The target is a PilZ domain-containing protein from Micrococcales.

Target sequence: MEPYRVPFTFDRSRAPHFRLRNTGSEPVRGVTATLLGRGVMPAGPPRALQPGDQLELVVRGDDLARETTLVIRWLRPNGEEYLWRVAF

Starting minibinder sequence: HMTEEELKKRLAELARKLFVVKDGKLYIDPTNPDFREFFDVLADIAIAKGKMDPKDKQNVVPKVQPKGKGVVIIQFILDNDSITFYIPLN

Co-folded model of the target and the binder:
């Protein structure tokens, strides 16, 4: 069996606008993002993302790469829940 | 440097702070700052077991799921292996 891999890319190139894209082959649901550390991000409801869909996050902070971590939570169609720590 | 056994004990302490199983469902407070250490401890256990290169420490992607009324299962997949923890929450 093939190991499950993170189905997202995280585009940092247009700060403070960051984009999380489902680059996998299956839909995901319950997609939420949370900041740990310093910084500000508006809260949003859990999202469903089809393959190719993206979620835009507006994150503001003075030194996100050093002081902040993003935690992504999502569920696969089979109900498995995953947590992913993303650096800025 | 924590030993693998110290790391496993710390993981259990963290899981009890981060996860609640109620009615067979898993509840997570993703704003809890202890999540930073949770990921670090998972990676450090994998490194201590010789199953993860330290340069990959940021690539820890655990699967989490409830078992019964009071256990969380934490699993992550490595190249040719997996690591699974069964942690009583109460």

All structures and binding outcomes here are computer predictions, not laboratory measurements.

Which way does the predicted affinity move when the binder's aspartate 79 is mutated to serine? Sharply downward. Asp79 sits in a loop and only grazes the target's Pro3, yet the serine variant cannot be placed reliably on the target. So faint a contact does not explain the loss. The starting design remains the running best.

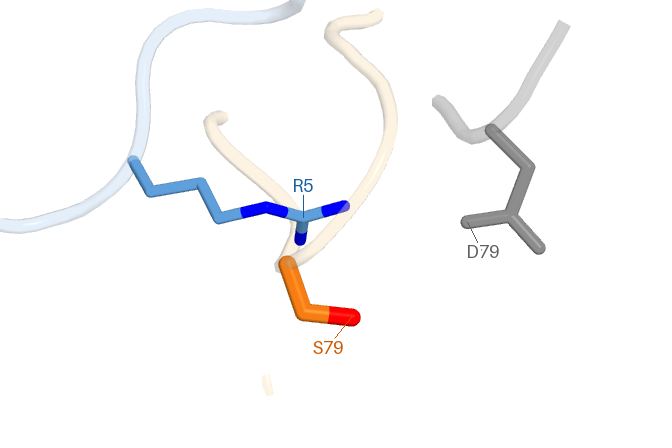
Aspartate 79 to serine, overlaid on the earlier pose near the target's Arg5, with the old side chain gray, the new one orange and target residues blue. Here and below, any dashes link polar atoms that lie close in one sampled model; the description keeps to bonds found in a majority of the models.

How would you describe the impact of phenylalanine 39 to glutamine on predicted binding? Strongly negative, most likely. From the binder's second helix, Phe39 rests against the target's Val71, Leu83, Trp84 and Arg85. With glutamine, no dependable complex emerges, probably because a flexible, polar amide covers this largely nonpolar patch poorly.

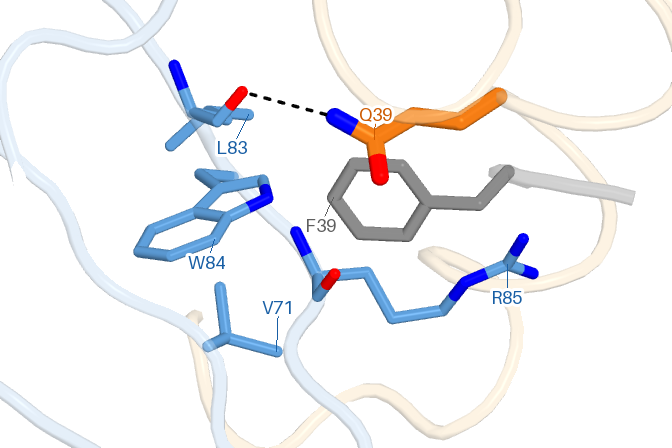
Phenylalanine 39 to glutamine, with the target's Val71, Leu83, Trp84 and Arg85.

Should the leucine 26 to arginine variant bind worse than the running best? Yes, it is predicted to bind worse. Leu26, on the binder's second strand, has only marginal contact with the target's Glu81. Arginine could in principle pair with that glutamate, but the variant's placement is uncertain, and the contacts leave the cause open.

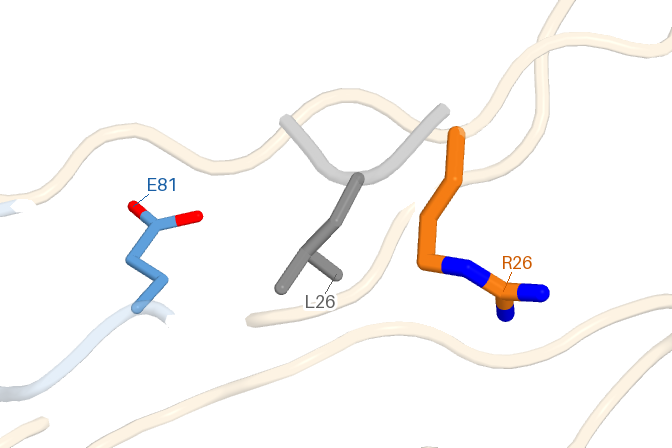
Leucine 26 to arginine, overlaid on the earlier pose beside the target's Glu81.

In which direction does lysine 63 to isoleucine shift the computed affinity? Downward. Lys63, on the binder's third strand, lies against the target's Glu80 and Tyr82 and forms a salt bridge with Glu80. The variant has no well-defined binding position. Isoleucine retains hydrocarbon bulk but carries no charge, which suggests that the salt bridge matters.

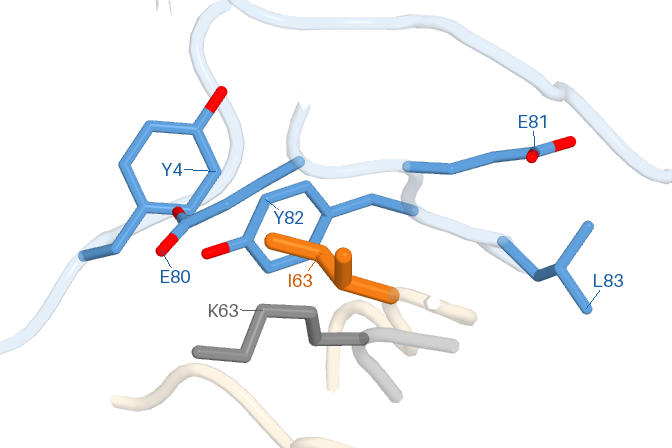
Lysine 63 to isoleucine, superimposed on the earlier pose near the target's Glu80, Glu81 and Tyr82.

What effect is arginine 36 to methionine expected to have on binding? A positive one. Arg36, in the binder's second helix, makes hydrogen bonds to the target's Thr69 and the backbone of its Leu36, along with a backbone hydrogen bond to its Arg85. Met36 trades these for packing against Leu36 and Thr69. A flexible, nonpolar side chain plausibly suits the leucine's surroundings better than a charged group that must shed water to fit. This variant becomes the running best.

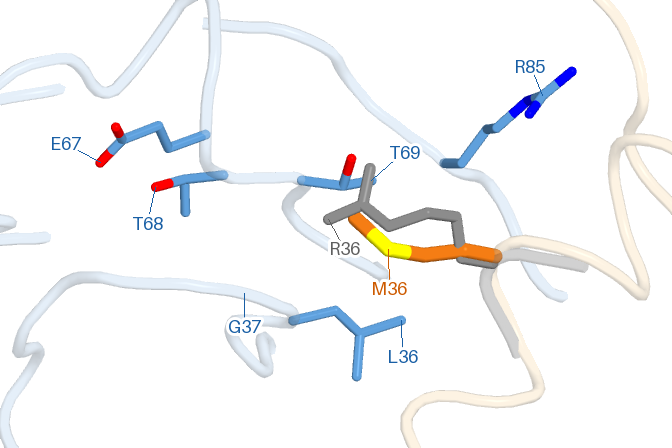
Arginine 36 to methionine, with target residues including Leu36, Thr69 and Arg85.

Would you expect phenylalanine 39 to aspartate to weaken binding relative to the new running best? Yes, the prediction is far worse. In this design the binder's Phe39 covers the target's Val71, Leu83 and Arg85, whereas the aspartate variant finds no convincing fit. Any attraction to Arg85 is presumably outweighed by losing the ring and setting a charge beside valine and leucine.

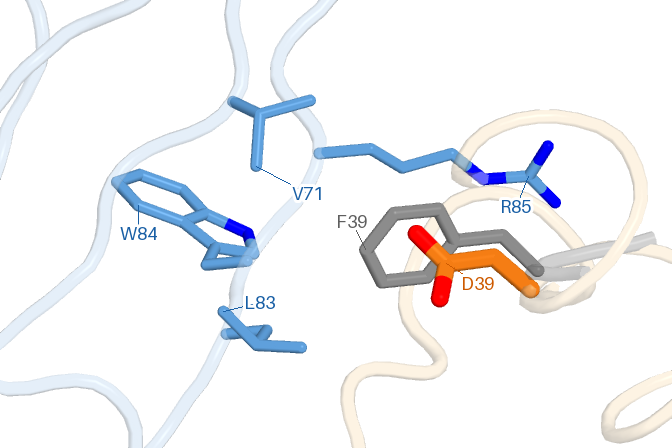
Phenylalanine 39 to aspartate, overlaid on the earlier pose with the target's Val71, Leu83, Trp84 and Arg85.

Where does the modelled affinity go with phenylalanine 39 to isoleucine? Steeply down. The ring's contacts with the target's Val71, Leu83 and Arg85 give way to an uncertain arrangement. Since isoleucine is also hydrophobic, this step suggests that shape matters too: a shorter, branched side chain lacks the reach and flat face of phenylalanine.

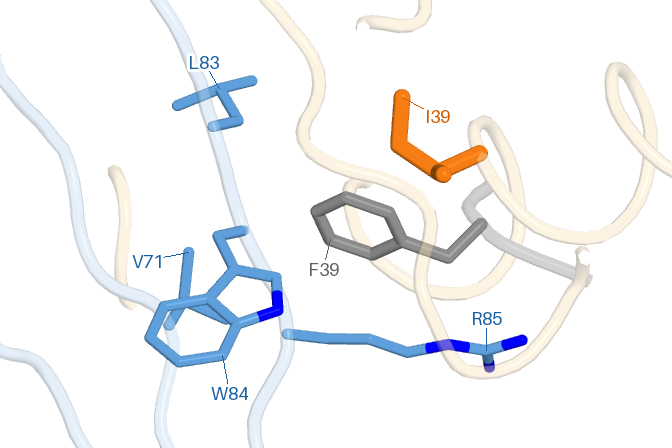
Phenylalanine 39 to isoleucine, set onto the earlier pose against the target's Val71, Leu83, Trp84 and Arg85.

How does phenylalanine 39 to arginine affect predicted binding? Very unfavorably. Arginine has length and a flat end group, but no reliable complex shows it taking over the ring's contacts. It would bring a positive charge close to the target's Arg85 and its nonpolar Val71 and Leu83, which is probably a poor match for all of them.

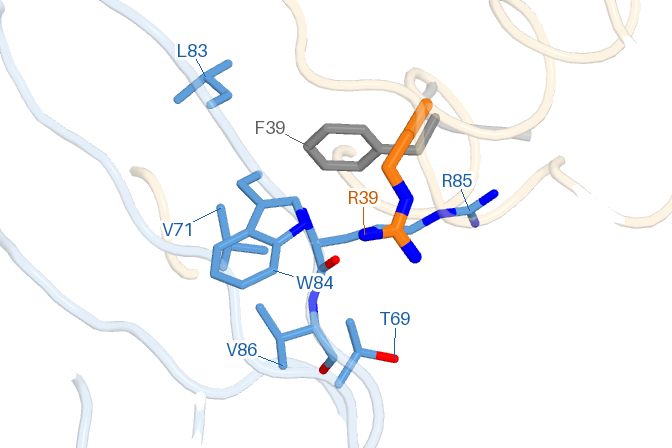
Phenylalanine 39 to arginine, overlaid on the earlier pose among target residues including Val71, Leu83 and Arg85.

Is the lysine 63 to tyrosine variant likely to bind worse than the running best? Yes, much worse, according to the prediction. Tyrosine might in principle stack with the target's Tyr82, which the binder's Lys63 touches, but the variant does not settle into a clear position. Like isoleucine, it gives up the salt bridge to the target's Glu80, and its bulk may add to the cost.

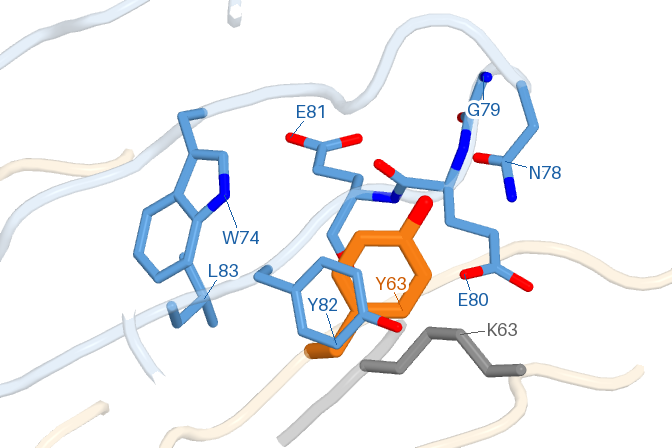
Lysine 63 to tyrosine, superimposed on the earlier pose near the target's Trp74, Glu80 and Tyr82.

Which way does glutamine 58 to isoleucine move the predicted affinity? Far downward. In the running best, Gln58 lies in a binder loop and just brushes the target's Trp84 and Arg85, and with isoleucine the docking becomes unreliable. The loop may need a polar or less rigid residue, though these light contacts cannot establish that.

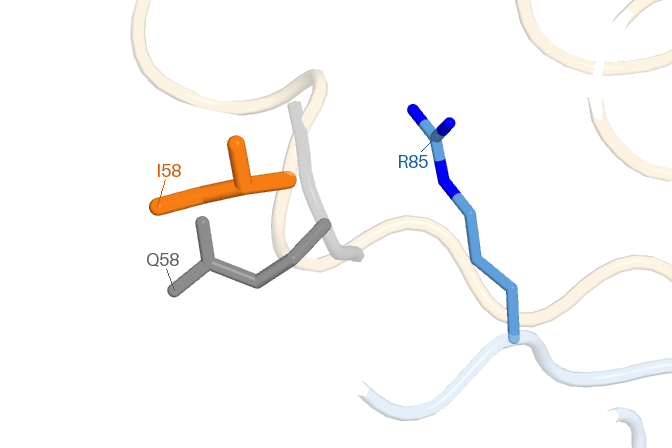
Glutamine 58 to isoleucine, overlaid on the earlier pose beside the target's Arg85.

How would you rate the effect of valine 60 to tryptophan on modelled binding? Heavily negative. Val60, on the binder's third strand, scarcely reaches the target's Leu83, and the variant yields no trustworthy complex. Valine is well suited to strands, and a much larger ring may disturb this one where it runs alongside the target.

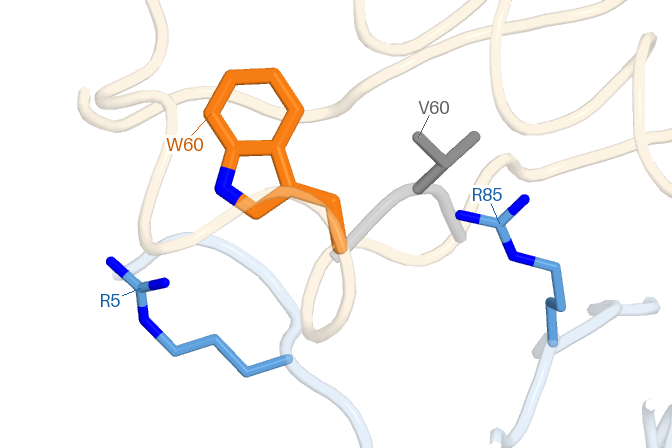
Valine 60 to tryptophan, with the target's Arg5 and Arg85.

Should phenylalanine 39 to histidine leave the binder worse off than the running best? Yes, its predicted binding is far weaker. Histidine keeps a flat aromatic ring, yet it gives no assured fit over the target's Val71, Leu83 and Arg85. Its ring is smaller and more polar, so, taken with the other replacements, it suggests that this site needs size, flatness and nonpolar character together.

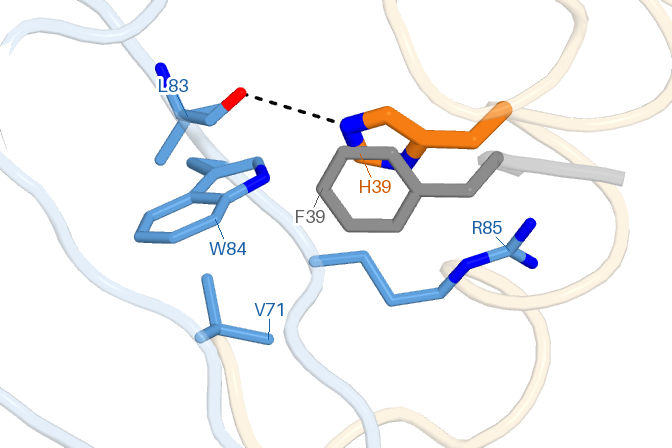
Phenylalanine 39 to histidine, with the target's Val71, Leu83, Trp84 and Arg85.

What happens to the computed affinity with phenylalanine 19 to tyrosine? It falls a long way. Phe19, on the binder's first strand, leans on the target's Leu83, while the tyrosine variant's position is unresolved. The only addition is a hydroxyl group, which may be crowded or lack a hydrogen-bond partner in these nonpolar surroundings.

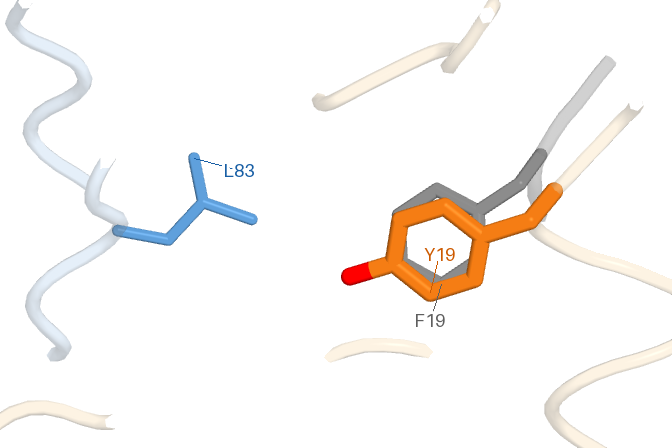
Phenylalanine 19 to tyrosine, next to the target's Leu83.

How would you describe the impact of proline 30 to leucine on predicted binding? Strongly positive, most likely. Pro30, in a binder loop, sits against the target's Thr34. Leu30 reaches the target's Thr32 and Arg73 and makes a backbone hydrogen bond to Thr34. The gain may come from a longer side chain covering more surface, from a backbone freed of proline's ring, or from both. Leu30 joins Met36 in the running best.

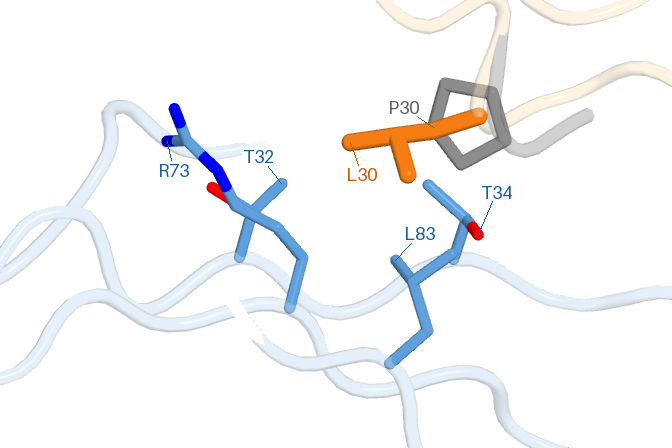
Proline 30 to leucine, with the target's Thr32, Thr34, Arg73 and Leu83.

Is the proline 62 to isoleucine variant expected to bind worse than this running best? No, it is predicted to bind better. On the binder's third strand, both Pro62 and Ile62 touch the target's Leu83 and share a backbone-to-backbone hydrogen bond with it. The contact changes lie elsewhere: the binder's Ile28, Phe35 and Gln58 gain packing against the target's Leu83, Leu36 and Ala87, respectively. Meanwhile, Leu30 loses its packing with the target's Thr32 and its hydrogen bond to Thr34, and Met36 no longer rests on the target's Thr69. Isoleucine suits a strand much better than proline does, so it may let the whole binder seat more comfortably. The mutation is carried forward.

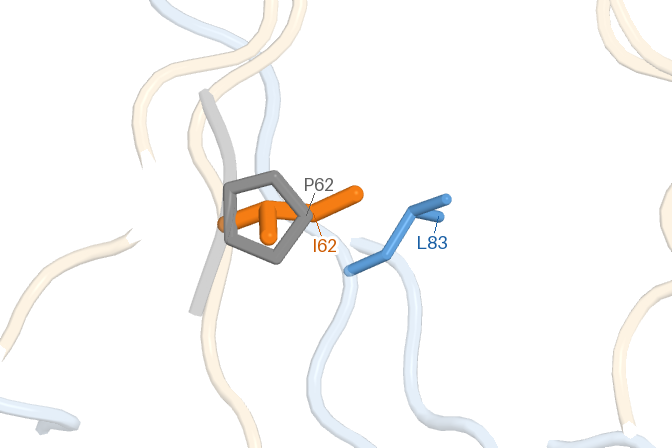
Proline 62 to isoleucine, alongside the target's Leu83.

In which direction does leucine 30 to tyrosine move the predicted affinity? Neither; it stays about level. In the binder's loop, Leu30 lies against the target's Arg73. Tyr30 keeps that contact, reaches the target's Leu83, and hydrogen bonds to its Arg73 and Glu81. However, the binder's Ile28 loses its packing against Glu81 and Leu83, so the gains and losses may cancel. The running best keeps leucine.

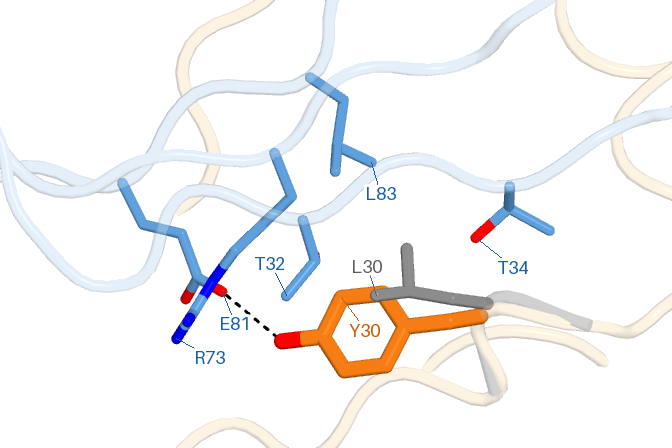
Leucine 30 to tyrosine, with target residues including Arg73, Glu81 and Leu83.

What impact does threonine 31 to valine have on modelled binding? A negligible one, most likely. In this binder loop, either residue only skims the target's Thr34. The two are similar in shape, and exchanging a hydroxyl for a methyl group seems to matter little at the rim of the interface. The running best is unchanged.

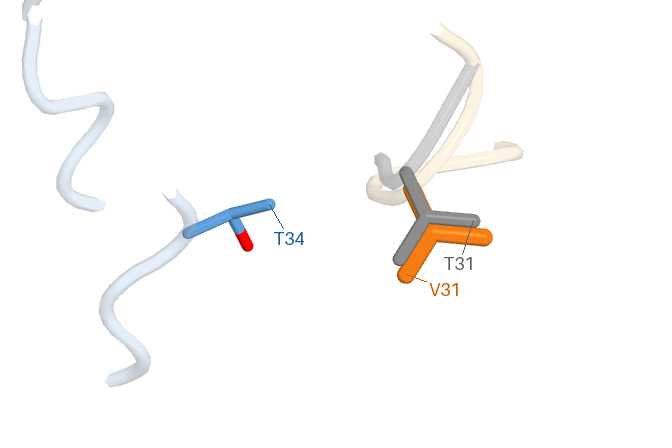
Threonine 31 to valine, near the target's Thr34.

The best design overall combines arginine 36 to methionine, proline 30 to leucine and proline 62 to isoleucine, and it is predicted to bind far better than the starting design.

Its sequence is: HMTEEELKKRLAELARKLFVVKDGKLYIDLTNPDFMEFFDVLADIAIAKGKMDPKDKQNVVIKVQPKGKGVVIIQFILDNDSITFYIPLN

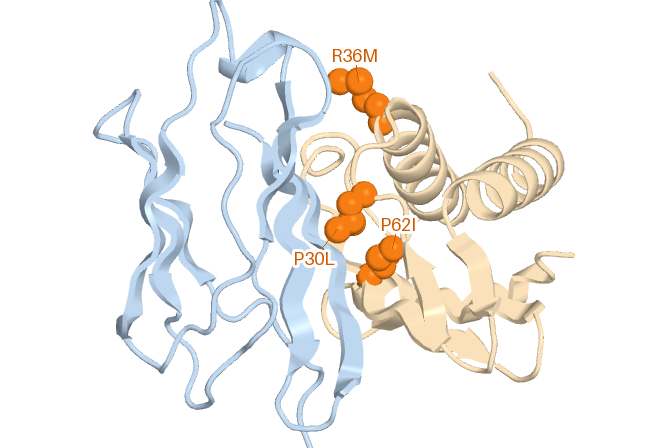
The whole final complex, with the target pale blue, the binder pale orange and the side chains that differ from the start as orange spheres.

Against this target, the predictions favor a binder that pairs a strand with the target's own and covers the adjacent surface with nonpolar side chains. In the confidently modelled final complex, the binder's Val60, Ile62 and Val64 make backbone hydrogen bonds with the target's Arg85, Leu83 and Glu81, respectively, while its Val61 rests on the target's Val6 and Trp84. Along this binder strand, isoleucine is preferred to proline at 62, and valine to bulky tryptophan at 60.

The nonpolar cover centers on the target's Leu83, which meets the binder's Phe19, Ile28, Phe35, Phe39 and Ile62. Binder position 39 favors phenylalanine over every replacement tried, and position 19 favors it over tyrosine. Position 36 does better with methionine than arginine against the target's Leu36, and position 30 accepts leucine or tyrosine against the target's Arg73. Salt bridges flank this core, from the binder's Lys63 to the target's Glu80 and from the binder's Asp40 to the target's Arg85.

The predictions argue against proline at binder positions 30 and 62, a polar, charged or smaller side chain at 39, and removing the positive charge at 63. They also favor keeping the binder's Leu26, Gln58 and Asp79 over the replacements tried, since even a residue in light contact with the target can be costly to change.